Engineer: What is the starting design, and how does it sit on its target?
The target, a HicA family toxin from a type II toxin-antitoxin system of Cyanophyceae: MAIELNSNQQKIYDAIWDEPITRKLKFSKVDGLLSSICENRISRKGSPNVAFAHHGESWGMHRPHPDKGLKTPYIQQIRLFLIDSGLKEEIEADD
The starting binder, a nanobody: QVQLQESGGGLVQAGGSLRLSCAASGNNVGRIMLGWYRQAPGKEREFVAAISHRGDTAYADSVKGRFTISRDNAKNTVYLQMNSLKPEDTAVYYCASLNFQYWGQGTQVTVSS

Co-folded model of the target and the binder:
């Protein structure tokens, strides 16, 4: 199934794939994007952890305070999640 | 319903190598993204490396080029090959799912100078 991104979502998605990996993409932007396109967002009472699930795959991290640019390894992890969950294929589908 | 068991930790001199193993058991273990995290005394837990079920990898900058994560899906086991070890690598190493839902007990790695 194809996923349609609005223009703001598309900008965030494109930034995930910037080369070299950007250091300016904030967690809150990724949170908003993944919240809108993933099957589930998981957040537990009393925990800074946020996770996203789609098609049996999941990824998460500690919510940063203050909201900062994501470190490179987290952007790499998000890329793995987008590939393995099928989200990349669904977003980039022509259908 | 997924269990993670680390092994392979120990004491090693600086410049040496160790290989950690993380055996996964339970339902759907072959589709779980797994990673290694580490925590030194008095420090926050930090990401080390991750591998997808398809074999794609990610590494923390501090270990890139020295550590290699790999996966044997037939054995449901993830490995962390740690080369060129430094005293700064001393920590408890945890195997975990990347959503933090499943964690191993940890295995101690101590690098002496």
């Amino acid at each position: 199934m194809a996923i349609e991104l609005n223009s703001n979502q598309q900008k965030i998605y494109d930034a995930i794939w910037d080369e070299p990996i950007t250091r300016k993409l904030k967690f809150s932007k990724v949170d908003g994007l993944l919240s809108s396109i993933c099957e589930n967002r998981i957040s537990r009472k009393g925990s800074p952890n946020v996770a996203f699930a789609h098609h049996g795959e999941s990824w998460g991290m500690h919510r940063p305070h203050p909201d900062k640019g994501l470190k490179t390894p987290y952007i790499q992890q998000i890329r793995l999640f987008l590939i393995d969950s099928g989200l990349k294929e669904e977003i980039e589908a022509d259908d | 319903q997924v269990q993670l068991q680390e092994s392979g930790g120990g004491l090693v001199q600086a410049g040496g190598s160790l290989r950690l193993s993380c055996a996964a058991s339970g339902n759907n273990v072959g589709r779980i993204m797994l990673g290694w995290y580490r925590q030194a005394p008095g420090k926050e837990r930090e990401f080390v490396a991750a591998i997808s079920h398809r074999g794609d990898t990610a590494y923390a900058d501090s270990v890139k080029g020295r550590f290699t994560i790999s996966r044997d899906n037939a054995k449901n086991t993830v490995y962390l090959q740690m080369n060129s070890l430094k005293p700064e690598d001393t920590a408890v190493y945890y195997c975990a799912s990347l959503n933090f839902q499943y964690w191993g007990q940890g295995t101690q790695v101590t690098v002496s100078s």

Analyst: Numbering runs sequentially along each chain, not by an antibody scheme. The binder's CDR3 lies along the target strand from Ser58 to His62. In CDR1, Arg31 forms a salt bridge with target Glu57, and Met33 rests against target Trp59, Leu80 and Phe81. CDR2 and framework Phe47 cover a target helix running from Pro73 to Asp84. All structures and outcomes here are model predictions, untested by experiment.

Engineer: What happens with threonine 57 to proline plus leucine 98 to valine?

Analyst: The pair is expected to hurt, so the starting design remains the current lead. Binder Thr57 only grazes target Leu80, while Leu98 leans on target Trp59 and shares a backbone hydrogen bond with Gly60. The mutant has no reliable pose. Proline may strain CDR2, or valine may be too short, but the two effects cannot be separated.

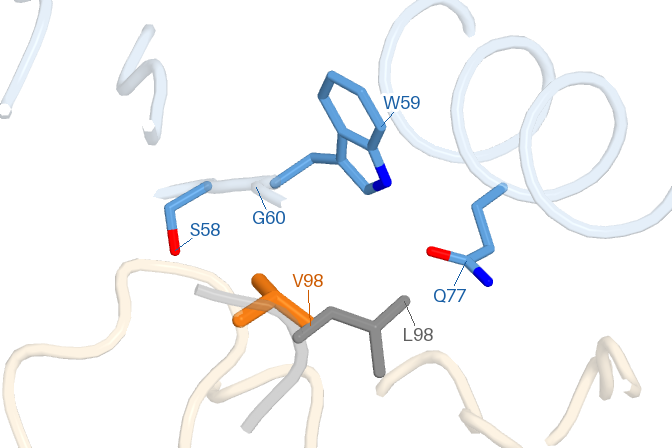
Leucine 98 to valine near target Ser58, Trp59, Gly60 and Gln77, with the old side chain gray, the new one orange and target residues blue. Here and below, any dashes link polar atoms that lie close in one sampled model; some don't hold up in repeat predictions, and the text doesn't count them.

Engineer: And asparagine 99 to threonine, in CDR3?

Analyst: This is a far better predicted binder and becomes the current lead. Asparagine touches and hydrogen-bonds to target Ser58. Threonine does too, but also bonds to the Ser58 backbone, packs against Trp59 and makes a backbone hydrogen bond with Asn49. Its short, branched side chain probably suits the target's strand. The pose shifts, bringing binder Met33 and Tyr37 to target Gln77, while binder His53 and Arg54 give up interactions with target Asp84.

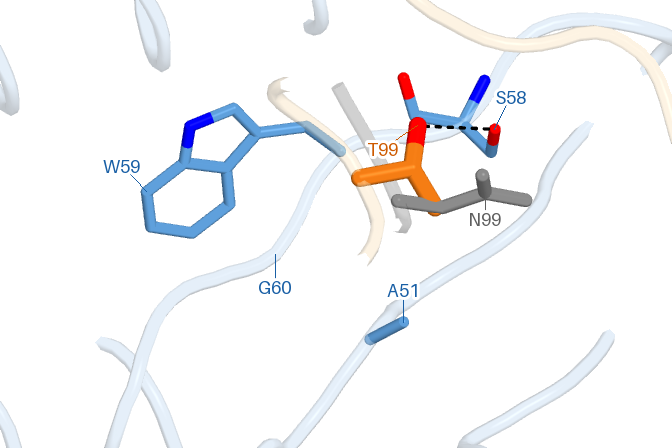
Asparagine 99 to threonine beside target Ser58, Trp59 and Gly60.

Engineer: How about arginine 31 to histidine with histidine 53 to tyrosine?

Analyst: Together they come out ahead in the prediction, and both are kept. In CDR1, His31 retains arginine's backbone hydrogen bond to target Ser58 and adds a bond to the Gly56 backbone. In CDR2, Tyr53 makes the same backbone bond to target Glu57 as histidine does. The compact His31 may fit the target's loop better, though neither mutation is seen alone.

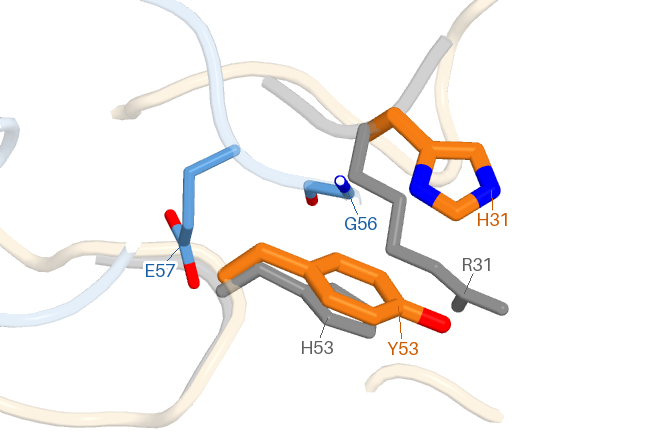
Arginine 31 to histidine and histidine 53 to tyrosine, with target Gly56 and Glu57.

Engineer: What if threonine 99 goes back to asparagine?

Analyst: That is predicted to be very damaging, and threonine stays. Asparagine still contacts target Ser58 and Trp59, but loses the bonds to Asn49 and the Ser58 backbone. The pose moves, and binder His31 lets go of target Gly56 and Ser58. Position 99 appears to influence how the other loops sit.

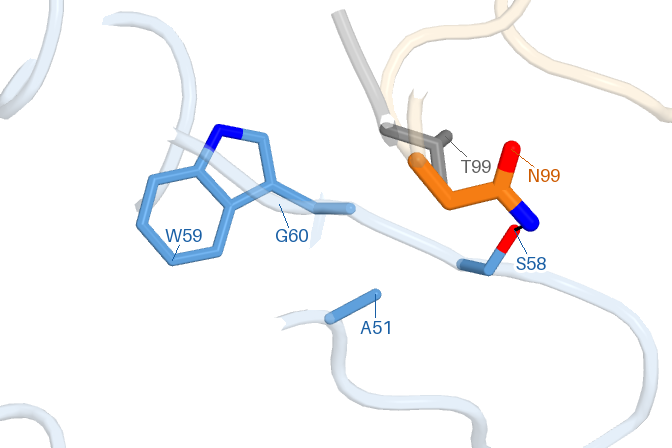
Threonine 99 to asparagine next to target Ala51, Ser58 and Trp59.

Engineer: What about isoleucine 32 to histidine and leucine 98 to histidine?

Analyst: The mutant falls far behind the current lead in the prediction. Binder residue 32 only brushes target Ser58 either way. His98 keeps leucine's contacts with target Gly60 and Gln77 and adds a hydrogen bond to Gln77, but neighbouring Thr99 loses its bond to target Asn49. A new polar contact may not repay disturbing the loop.

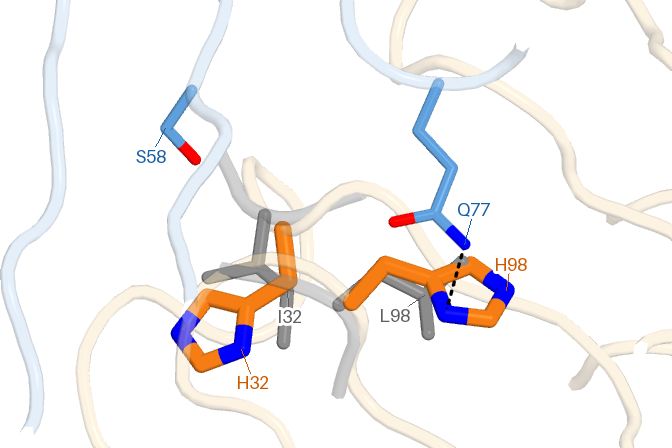
Leucine 98 to histidine and isoleucine 32 to histidine, with target Ser58 and Gln77.

Engineer: How do tyrosine 59 to serine and phenylalanine 100 to glutamate fare?

Analyst: They are expected to hurt badly, and both are dropped. Binder residue 59 bonds to target Gln76 through its backbone, which serine preserves. Phe100 lightly touches target Ile42, Asn49 and Ala51, whereas glutamate lies against Met61 and hydrogen-bonds to His62 and Tyr74. Meanwhile binder His31 loses its bonds to the target. A charge here may draw the binder out of position, though the serine could contribute.

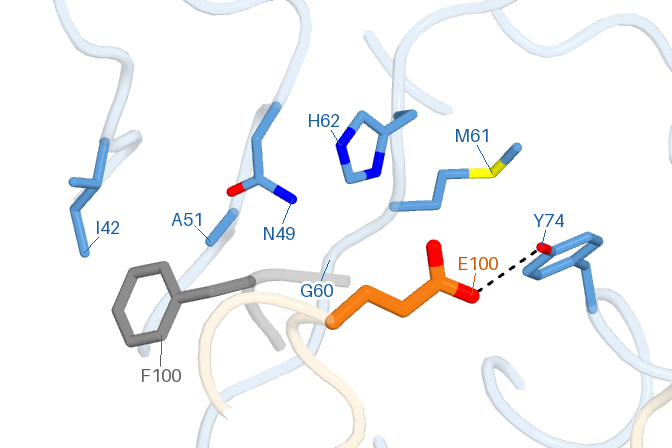
Phenylalanine 100 to glutamate among target Ile42, Asn49, Ala51, Met61, His62 and Tyr74.

Engineer: And tyrosine 53 to isoleucine with leucine 98 to arginine?

Analyst: That gives a much poorer predicted binder, so the current lead holds. Binder Tyr53 has a backbone bond to target Glu57, and Leu98 sits against target Gln77, but the mutant's placement is too uncertain to assign contacts. A long, charged arginine may be hard to accommodate between the target's strand and helix; the isoleucine's part is unknown.

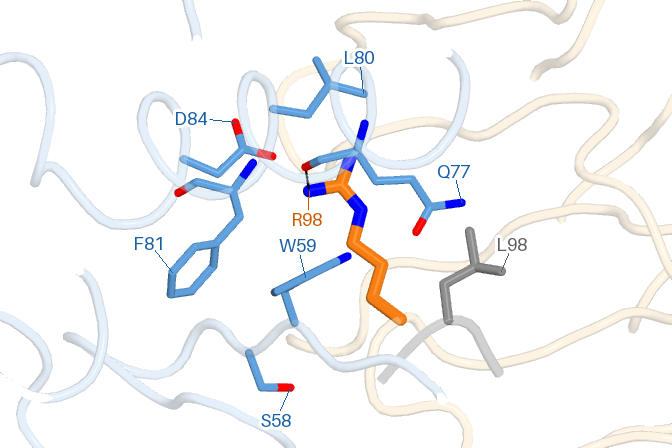
Leucine 98 to arginine near target Trp59, Gln77, Leu80 and Phe81.

Engineer: What does phenylalanine 100 to glycine do?

Analyst: It is predicted to be severely damaging and is not kept. No dependable pose remains, which the ring's faint contacts with target Ile42, Asn49 and Ala51 hardly explain. Phenylalanine may help shape CDR3, and glycine would both remove that bulk and loosen the backbone.

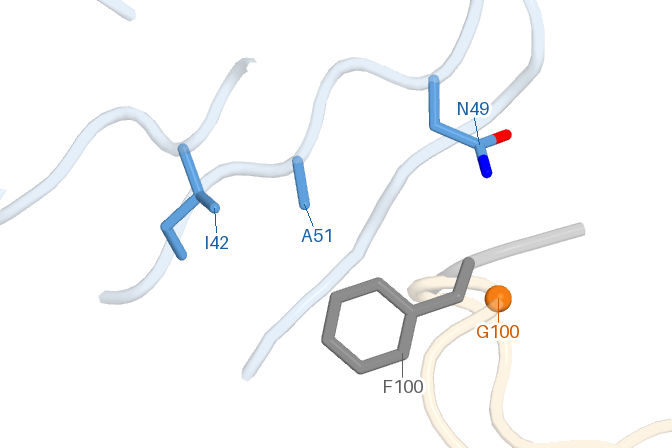
Phenylalanine 100 to glycine, with target Ile42, Asn49 and Ala51.

Engineer: What about leucine 98 to histidine by itself?

Analyst: It comes out far behind in the prediction, and leucine stays. Leucine's contacts with target Gly60 and Gln77 give way to an unresolved pose. This mutation is therefore enough to do harm without His32, suggesting that the site prefers an aliphatic side chain to a polar ring.

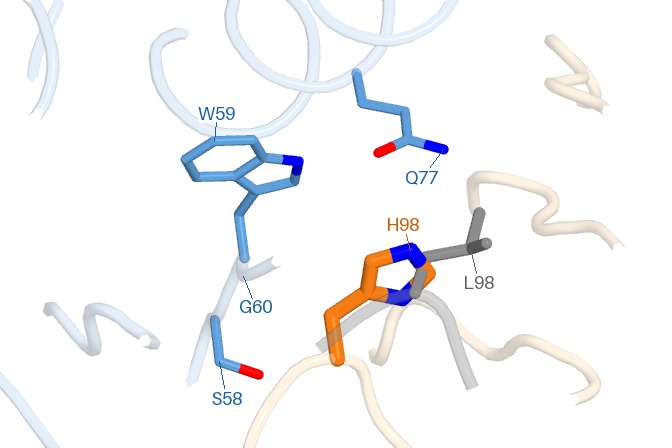
Leucine 98 to histidine beside target Trp59, Gly60 and Gln77.

Engineer: And threonine 99 to asparagine combined with phenylalanine 100 to tyrosine?

Analyst: The combination is expected to hurt greatly and is set aside. Threonine's bonds to target Asn49 and Ser58 are no longer assured, because the mutant cannot be placed with confidence. Asn99 alone is already damaging in the prediction, so this says little about tyrosine.

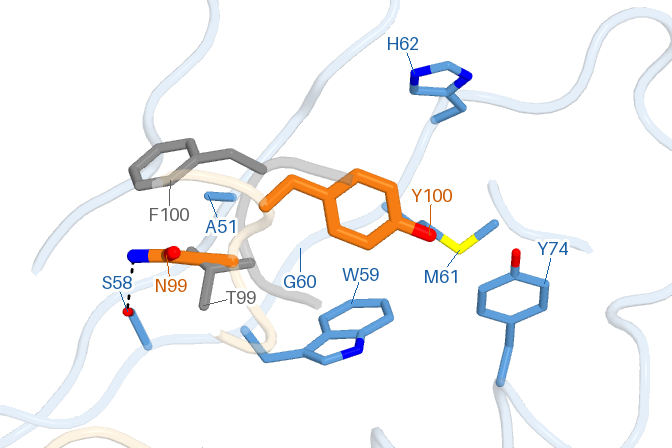
Threonine 99 to asparagine and phenylalanine 100 to tyrosine, along target Ser58 to His62.

Engineer: How about serine 52 to threonine and glutamine 101 to asparagine?

Analyst: This pair is predicted to be advantageous and makes the new current lead. Binder Thr52 keeps serine's hold on target Asp84 and also packs against Leu80, plausibly through its extra methyl group. Binder Gln101 bonds to the target's Gly60 backbone and touches Met61 and His62; the shorter asparagine concentrates on His62 and hydrogen-bonds to it. Binder Met33 loses contact with target Leu80. Either mutation could supply the gain.

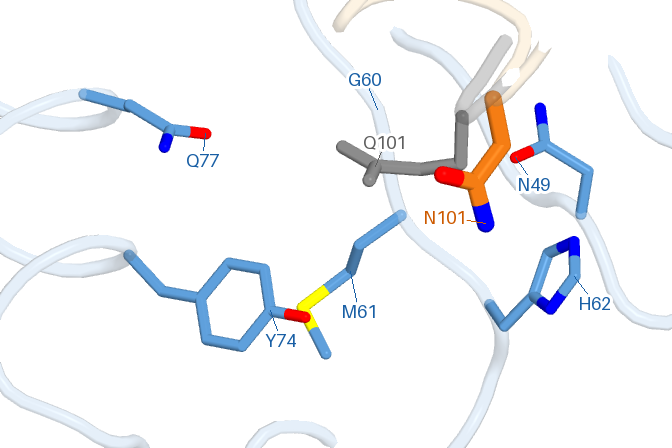
Glutamine 101 to asparagine near target Gly60, Met61 and His62.

Engineer: What comes of glycine 30 to serine with aspartate 56 to asparagine?

Analyst: The mutant is a better predicted binder, and both mutations carry forward. Binder residue 30 has no lasting target contact in either form. Binder Asp56 puts a negative charge beside target Asp84, while neutral asparagine hydrogen-bonds to it through side chain and backbone and also touches Leu80. Relief of that repulsion is the likely explanation, although Ser30 may act indirectly.

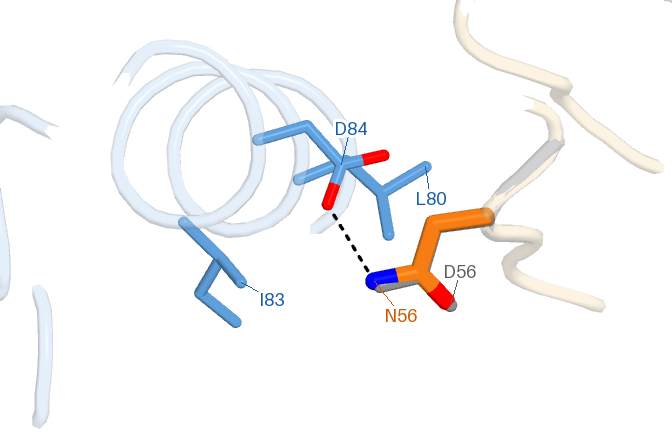
Aspartate 56 to asparagine, with target Leu80, Ile83 and Asp84.

Engineer: And leucine 34 to methionine, in CDR1?

Analyst: It is expected to help, and it joins the current lead. Neither side chain makes steady contact with the target, and binder Arg54 even stops packing against target Asp84. The contacts do not explain the gain; packing within the nanobody might.

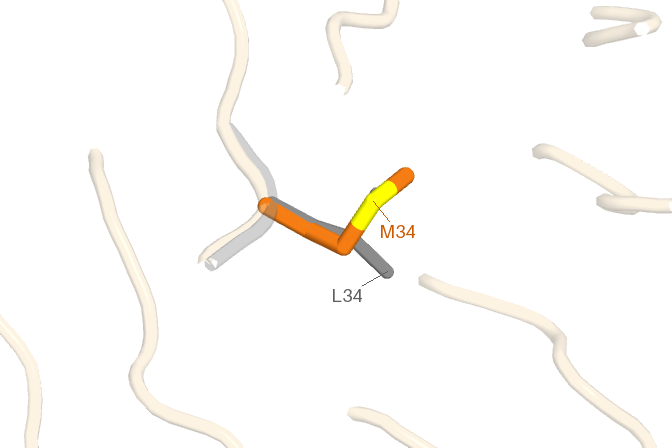
Leucine 34 to methionine, with no target residue close enough to draw.

Engineer: What about threonine 99 to asparagine with asparagine 101 to histidine?

Analyst: The prediction puts this mutant far behind, and neither mutation is kept. Binder Asn99 again lacks the bonds to target Asn49 and the Ser58 backbone. Binder His101 trades target His62 for Gly60 and Met61. In CDR2, Arg54 gains a salt bridge with target Asp84, but Asn56 loses its packing on the helix. Asn99 could account for the drop, leaving histidine's effect unclear.

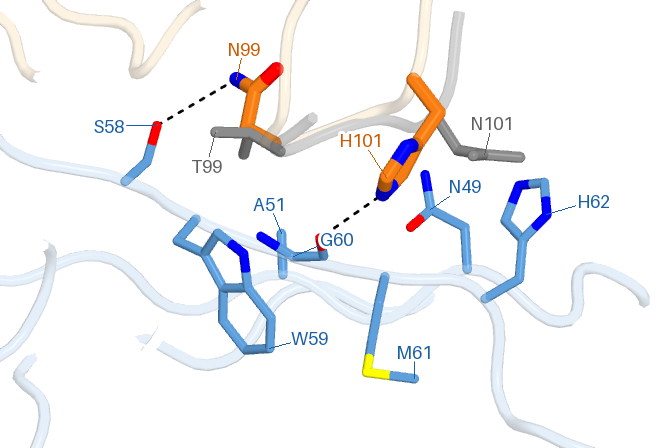
Threonine 99 to asparagine and asparagine 101 to histidine, with target Asn49, Ser58, Gly60 and His62.

Engineer: How do arginine 54 to lysine and threonine 57 to serine compare?

Analyst: They are predicted to be tolerated, with no clear difference, so the current lead is unchanged. Binder Lys54 loses arginine's salt bridge with target Glu57 and its bond to the His55 backbone, but still contacts Glu57 and Asp84. Binder residue 57 just skims target Leu80 in both forms. That salt bridge seems dispensable here.

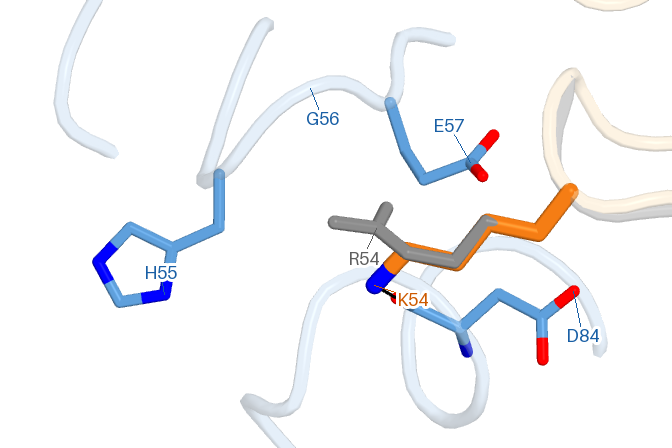
Arginine 54 to lysine beside target His55, Glu57 and Asp84.

Engineer: What does threonine 99 to valine do?

Analyst: Valine makes a far poorer predicted binder and is dropped. It has threonine's shape and keeps the packing on target Ser58 and Trp59, along with the backbone bond to Asn49. Without a hydroxyl, however, it makes no hydrogen bonds to Ser58, and binder Tyr53 and Arg54 lose their backbone bonds to target Glu57. Shape alone is apparently not enough.

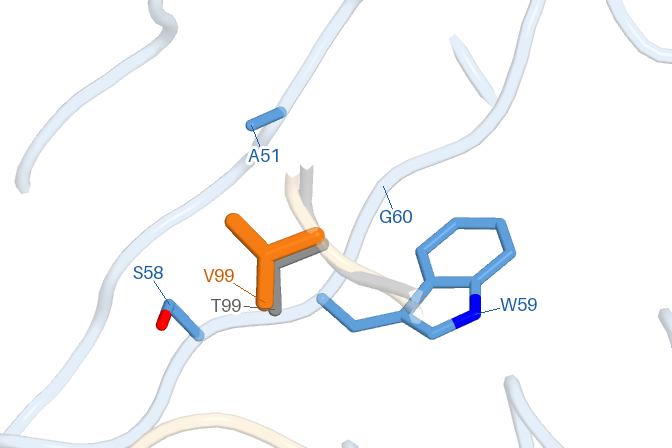
Threonine 99 to valine next to target Ser58, Trp59 and Gly60.

Engineer: And threonine 99 to serine?

Analyst: Serine comes out behind in the prediction, though less severely than valine, and threonine stays. It keeps the same contacts with target Asn49, Ser58 and Trp59, and binder Leu98 gains a backbone bond with target Gly60, so the contacts do not explain the loss. Threonine's methyl group may fill space or steady the backbone.

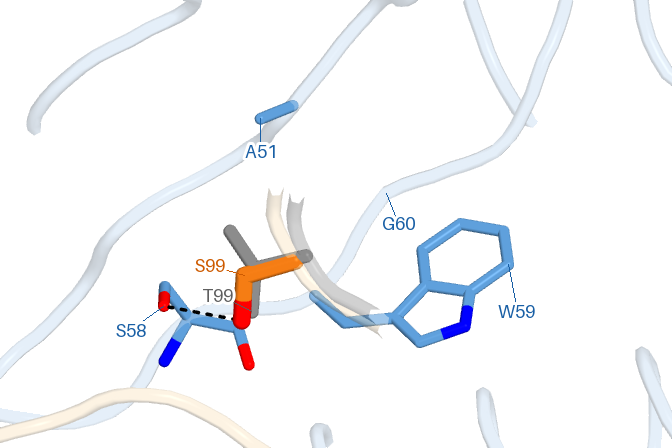
Threonine 99 to serine, with target Ala51, Ser58 and Trp59.

Engineer: Which design is best overall?

Analyst: The one completed by leucine 34 to methionine, which also carries Ser30, His31, Thr52, Tyr53, Asn56, Thr99 and Asn101. It is a far better predicted binder than the start, with a confidently modelled interface.
Its sequence: QVQLQESGGGLVQAGGSLRLSCAASGNNVSHIMMGWYRQAPGKEREFVAAITYRGNTAYADSVKGRFTISRDNAKNTVYLQMNSLKPEDTAVYYCASLTFNYWGQGTQVTVSS

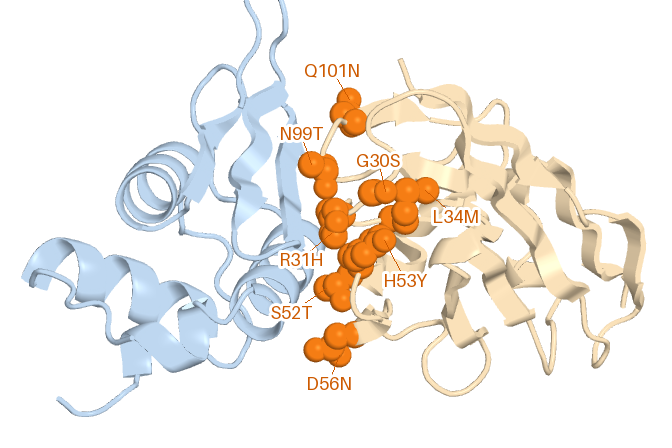
The whole final complex, with the target pale blue, the binder pale orange and side chains that differ from the start as orange spheres.

Engineer: So what does this target want from a binder?

Analyst: The predictions favor threonine at binder position 99 above all, with a hydroxyl for target Ser58 and a compact branch near Trp59. They favor flanking it with Leu98 against target Gln77 and a bulky, nonpolar Phe100 by target Ile42 and Ala51.

Along the target helix, they favor nonpolar cover from binder Met33 and Phe47, a hydrogen bond from Tyr37 to target Gln77, and neutral hydrogen-bonding side chains, Thr52 and Asn56, facing target Asp84. Binder His31 and Asn101 bond to target Gly56 and His62 at the edges. The evidence for those last four comes only from paired mutations, while Met34 seems to help indirectly.

They argue against asparagine, valine or serine at binder position 99, histidine at 98 and glycine at 100. More tentatively, they discourage a charge at 98 or 100, or an acidic side chain next to target Asp84.